# Reshaping a minibinder against a FAS1 domain protein

The target is a FAS1 domain-containing protein from an unclassified Brevundimonas.

Target sequence: MTRAPILLAVLCALAACEREAAPSQPSAPPVAQPQPTSTVWGGMTARPDLTTFTDSAAAAGAEPLLRSGGPWTVFAPTNDAFAKLPVEQREPLLKPENRDALRALITYHIIPGRLTTADLAARATAAGGVFDLTTVEGGALKVAFRDGRLTIMDGSGAIATIAEPDEASANGVFHTLGTALQKNSPSG

Starting minibinder: GIYTREMENDDYYLKLEYDDDTDTYRPTMEFNGGNVTNKRVDEAFKIVLDMIDEFEELKKELNQ

All structures and binding effects here are computed predictions, not laboratory measurements.

1. What does V41A+F45L+D50E+E56I do to the starting binder, our first parent? All four positions lie on its helix. Val41 rests against target Lys142, and Phe45 against target Val130, Lys142, Ala144, Thr151 and Met153. Asp50 forms a salt bridge with target Arg146, while Glu56 touches target Arg149. Result: a large predicted loss, with no reliable docked structure. Shrinking two hydrophobic side chains may be responsible, but the substitutions cannot be separated here.

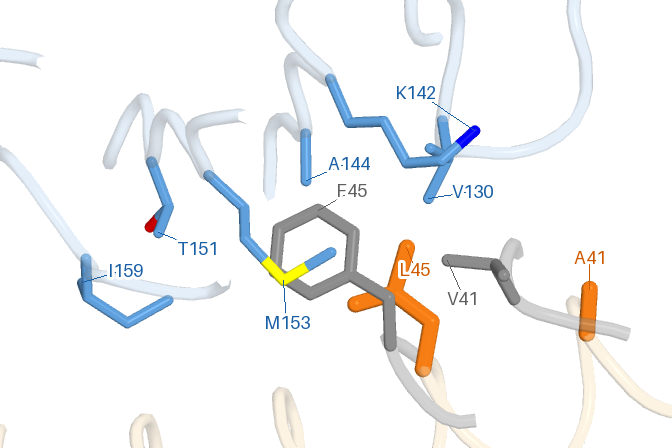
F45L and V41A overlaid on the parent's pose near target Val130, Lys142 and Met153, with old side chains gray, new ones orange and target residues blue. The close-ups each come from a single predicted structure, whose polar contacts are dashed; only those that persist from model to model count as bonds in the text.

2. How does D50Q fare? It neutralizes the binder's Asp50, a salt-bridge partner of target Arg146. Result: predicted binding is about the same, so the parent stays. Gln50 only grazes Arg146, and binder Lys46 loses its backbone hydrogen bond there. Binder Asp53 now leans against that arginine, perhaps compensating.

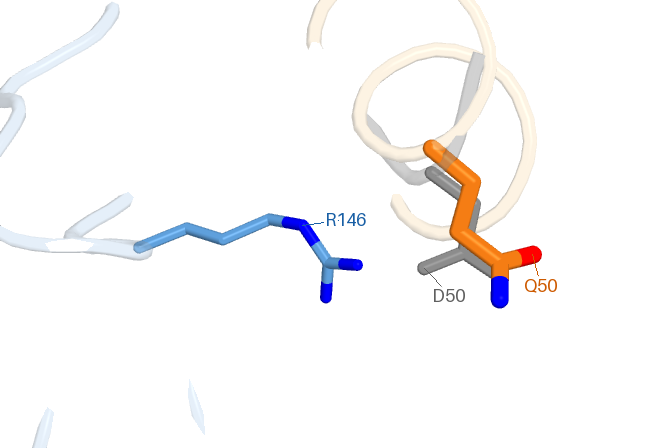
D50Q beside target Arg146.

3. What about E56F, on the helix where Glu56 touches target Arg149? Result: the predicted effect is neutral, and Glu56 stays. Phe56 lies against the same arginine, suggesting that this contact does not depend on charge.

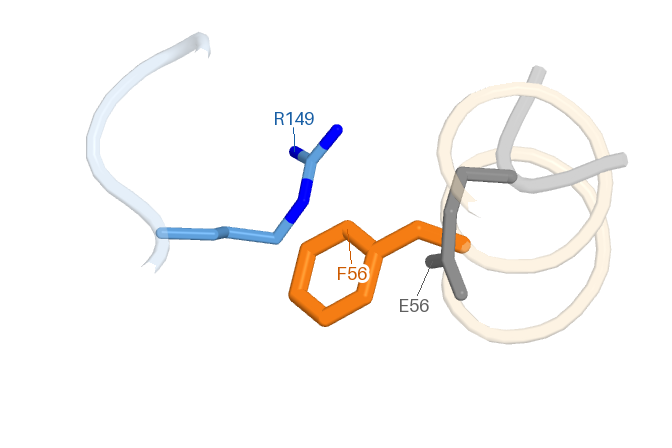
E56F beside target Arg149.

4. What happens with F45H? The binder's Phe45 covers the target strand surface around Val130, Ala144 and Met153. Result: the mutant is a far poorer predicted binder, without a dependable pose. Histidine is aromatic but smaller and more polar, which probably suits this largely nonpolar patch badly.

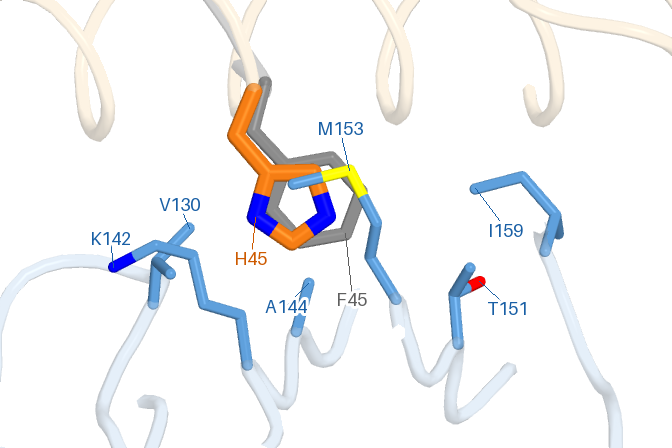
F45H overlaid on the parent's pose near target Val130, Ala144 and Met153.

5. And F45L alone, which puts a branched hydrocarbon where the ring meets that patch? Result: the predicted effect is negative, though milder than with histidine. The model again cannot place the binder with confidence. Hydrophobicity seems insufficient without the ring's breadth.

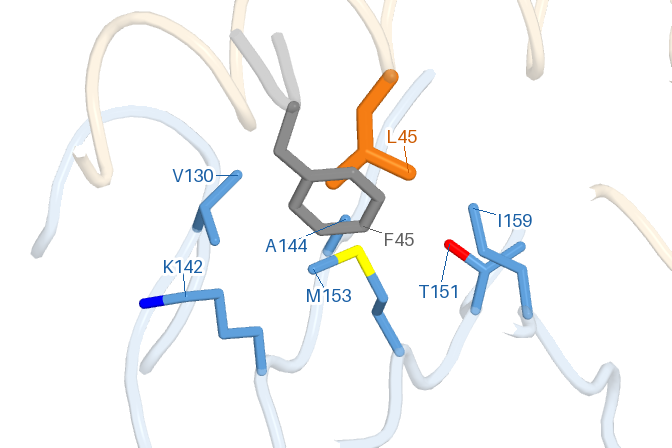
F45L near target Val130, Ala144 and Met153.

6. How does the flexible side chain of F45M compare with the ring on the same target surface? Result: it is predicted to weaken binding greatly, and the docking is uncertain. Methionine has reach but no broad, flat face, so shape likely matters here.

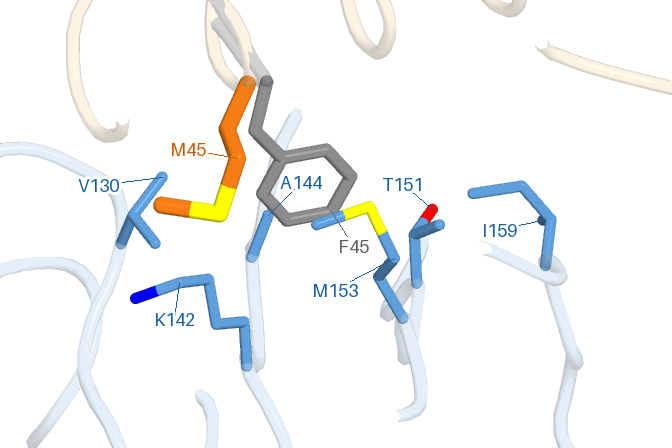
F45M overlaid on the parent's pose near target Val130, Thr151 and Met153.

7. What does D42Q do? On the binder's helix, Asp42 forms a salt bridge with target Lys142 but also sits near the like charge of target Asp132. Result: a large predicted loss, with no trustworthy pose. Glutamine may be poorly placed to engage Lys142, although length and charge change together.

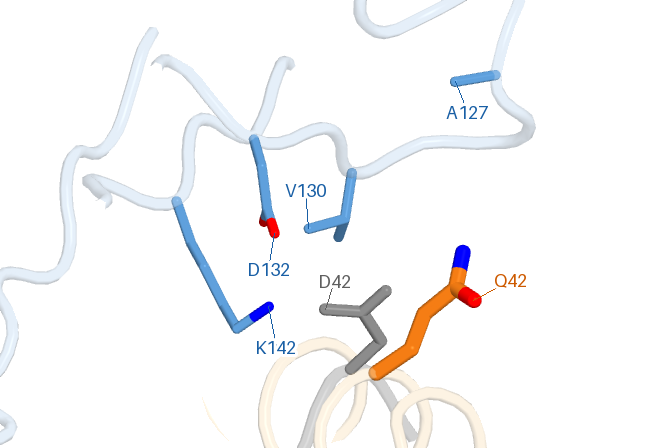
D42Q overlaid on the parent's pose near target Val130, Asp132 and Lys142.

8. What follows from F45D+D50Q, which replaces both the ring on the target's nonpolar patch and an acid paired with target Arg146? Result: the predicted effect is strongly negative, and no convincing complex emerges. Since D50Q alone was neutral, the charge at position 45 is the likely cause.

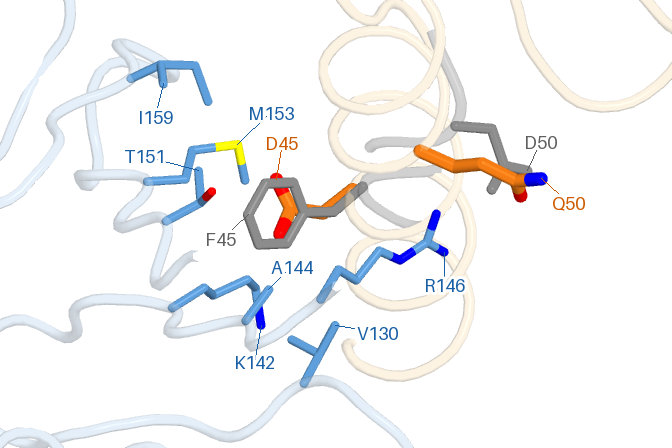
F45D and D50Q overlaid on the parent's pose near target Val130, Arg146 and Met153.

9. How about P27D+F45D+K46I+E56G? Pro27, on the binder's third strand, touches target Ile159. Lys46 lies against target Val130 and makes a backbone hydrogen bond with target Arg146. Phe45 covers the nonpolar patch, and Glu56 meets target Arg149. Result: this is a poorer predicted binder, with an unreliable pose, so the starting design remains the parent. Losing Phe45 is a plausible cause, though nothing in the contacts explains why the drop is milder than in mutant 8.

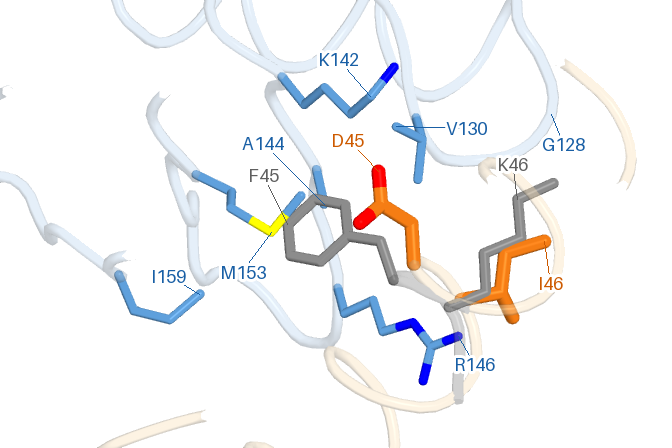
F45D and K46I overlaid on the parent's pose near target Val130, Arg146 and Met153.

10. What does K46L do by itself, where the binder's lysine meets target Val130 and Arg146? Result: a large predicted gain, making this the new parent. Leu46 keeps both contacts. Binder Thr22, Pro27 and Asp42 now touch target Lys84, Gly157 and Val130, respectively, while binder Leu49 leaves target Ala144 and binder Glu56 leaves target Arg149. Leucine probably suits the valine better and removes a positive charge near the arginine.

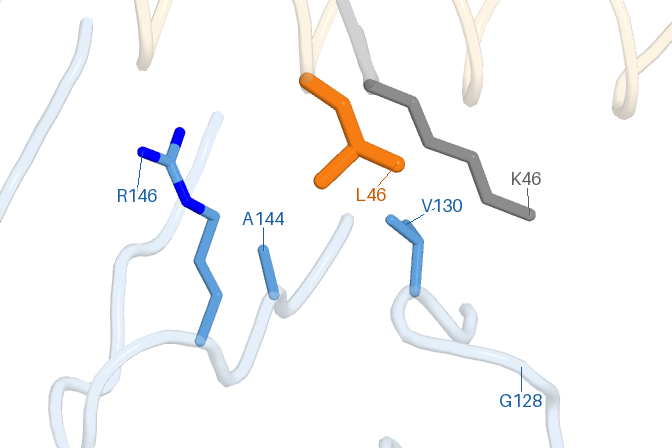
K46L near target Val130, Ala144 and Arg146.

11. How does D42N+M51L compare with this parent? Asp42 touches target Val130 and pairs with target Lys142, close to target Asp132. Met51, also helical, has no lasting target contact. Result: the pair is predicted to weaken binding and is dropped. Asn42 still touches Val130 and escapes the like-charge pairing, but trades the salt bridge for a hydrogen bond. Leu51 stays off the target, while binder Leu49 gains a backbone hydrogen bond with target Arg146. Either substitution could be responsible.

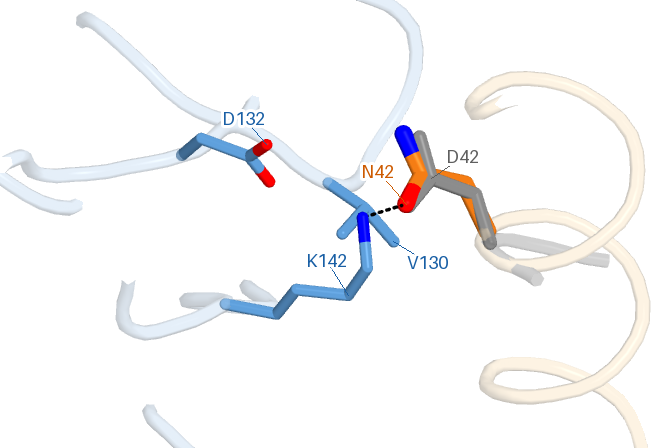
D42N near target Val130, Asp132 and Lys142.

12. What about T24D+R26L, on the binder's third strand? Thr24 touches target Lys84, and Arg26 hydrogen-bonds to the backbone and side chain of target Ser156. Result: a large predicted loss. Asp24 gains a salt bridge with Lys84, but Leu26 makes no lasting contact. Binder Thr22, Pro27 and Ile52 also lose their hold on target Lys84, Gly157 and Ile159, respectively. The missing arginine hydrogen bonds may outweigh the new charge pair, though neither substitution is tested alone.

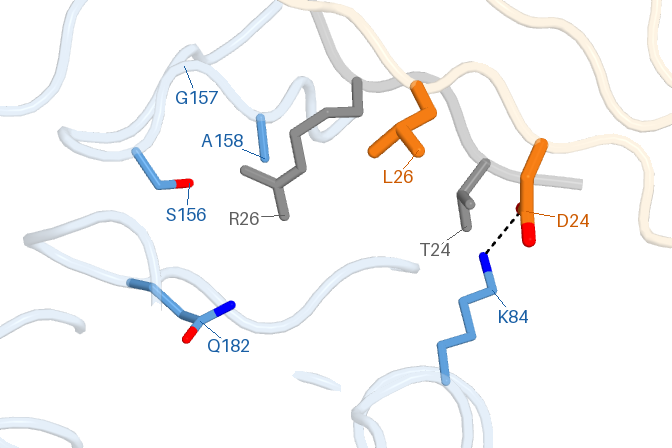
R26L and T24D near target Lys84, Ser156 and Gly157.

13. What happens with F55I, at a binder helix position with no persistent target contact? Result: the predicted effect is strongly negative. Ile55 also stays off the target, so interface contacts offer no explanation. The ring may support the binder's own fold.

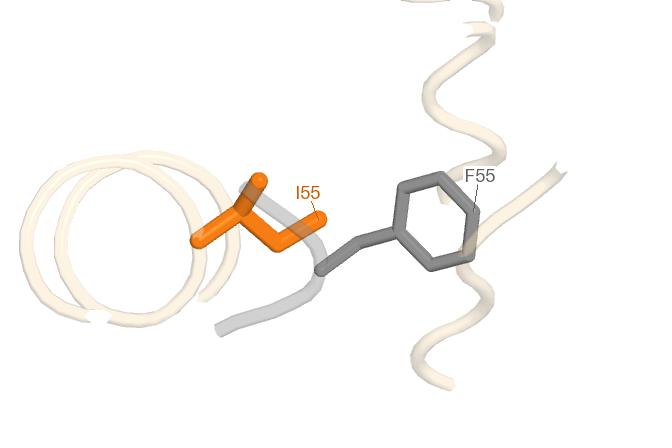
F55I, with no target residue near enough to draw.

14. How does P27A+R40K fare? Pro27 lies against target Gly157 and Ile159, while Arg40, on the helix, has no regular target partner. Result: this is a much better predicted binder and becomes the parent. The pose shifts, and Ala27 forms a backbone-to-backbone hydrogen bond with Gly157, while Lys40 remains unengaged. Binder Asn38, Phe45 and Leu49 lose contacts with target Asp132, Ile159 and Arg146, respectively. Alanine has the backbone NH that proline lacks, so better strand pairing is a plausible reason, although R40K may contribute.

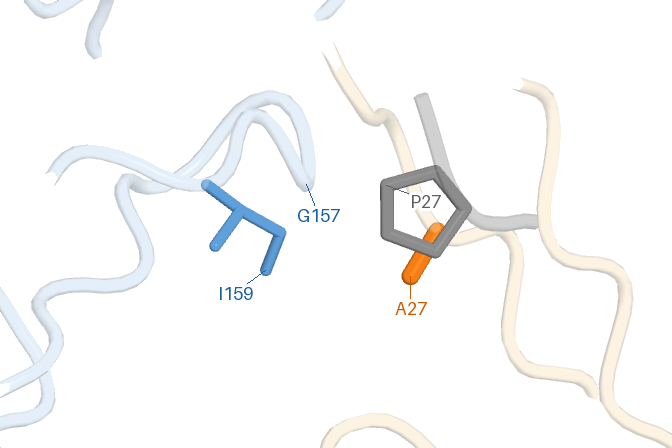
P27A beside target Gly157 and Ile159.

15. What does D10E+E17V+D42N+I47D do? Asp42 touches target Val130 and pairs with target Lys142, near target Asp132. The binder's Asp10 (loop), Glu17 (second strand) and Ile47 (helix) make no sustained target contact. Result: the set is predicted to strengthen binding and is carried forward. The pose moves again. Asn42 touches Val130 and hydrogen-bonds to Lys142, while the other three stay off the target. Relief of repulsion from Asp132 could help, but D42N also appeared in the predicted loss of mutant 11, so credit cannot be assigned.

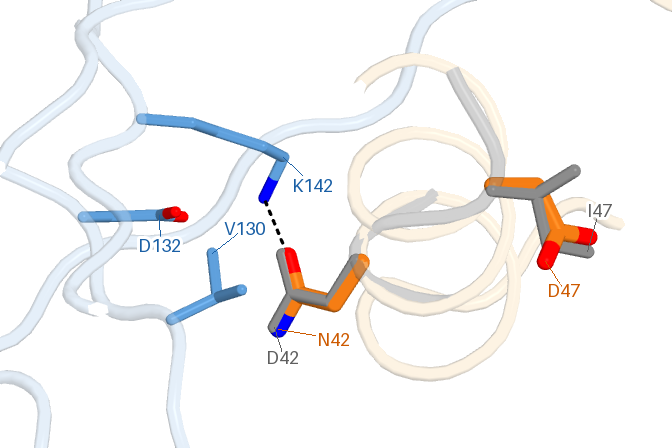
D42N and I47D near target Val130, Asp132 and Lys142, with the old binder overlaid on the new pose.

16. What about L58I, late in the binder's helix, where Leu58 has no lasting target contact? Result: predicted binding is essentially unchanged, and the parent stays. Ile58 is also clear of the target, and the similar side chain seems tolerated.

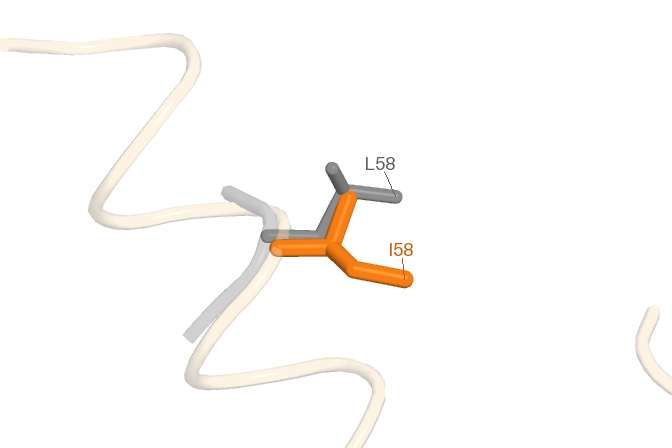
L58I, with no target residue near enough to draw.

17. And E8D, which shortens an acid on the binder's first strand that has no consistent target partner? Result: the predicted effect is neutral, so Glu8 stays. Asp8 keeps the charge and likewise makes no stable contact.

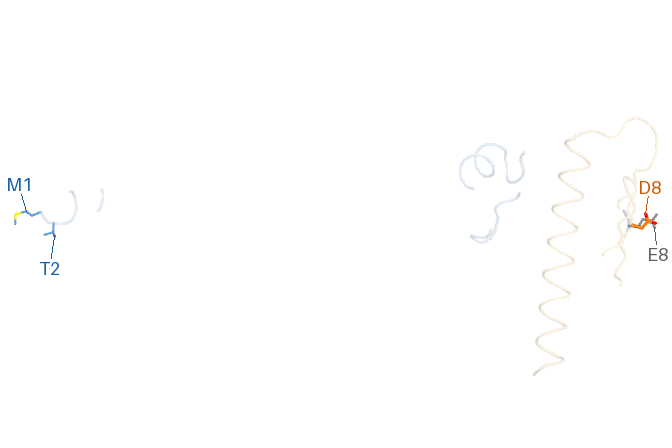
E8D with target Met1 and Thr2.

The best design is mutant 15, carrying D10E+E17V+P27A+R40K+D42N+K46L+I47D. It is a far better predicted binder than the start, with a confidently modelled interface.

Final minibinder: GIYTREMENEDYYLKLVYDDDTDTYRATMEFNGGNVTNKKVNEAFLDVLDMIDEFEELKKELNQ

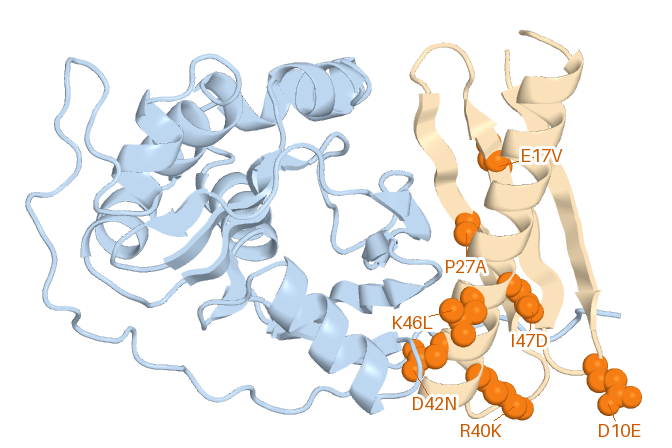
The final complex, with the target pale blue, the binder pale orange and side chains that differ from the start as orange spheres.

What does this target want? On the binder's helix, the predictions favor Phe45 over the patch formed by target Val130, Lys142, Ala144, Thr151 and Met153, with nonpolar Leu46 alongside. Binder Val48 and Ile52 cover target Ile159. Short polar side chains at binder positions 38 and 42 engage target Lys142. Binder Asp53 pairs with target Arg146 and Arg149, whereas the charge on binder Asp50 appears dispensable.

Along the binder's third strand, the favored design pairs the backbones of Tyr25 and Ala27 with target Ile159 and Gly157, while binder Arg26 hydrogen-bonds to target Ser156 and binder Thr22 and Thr24 meet target Lys84. The predictions argue against any tested replacement for Phe45, and against Gln42, Lys46, Ile55 or the Asp24 and Leu26 combination. They also suggest avoiding proline at position 27, where it blocks a backbone hydrogen bond.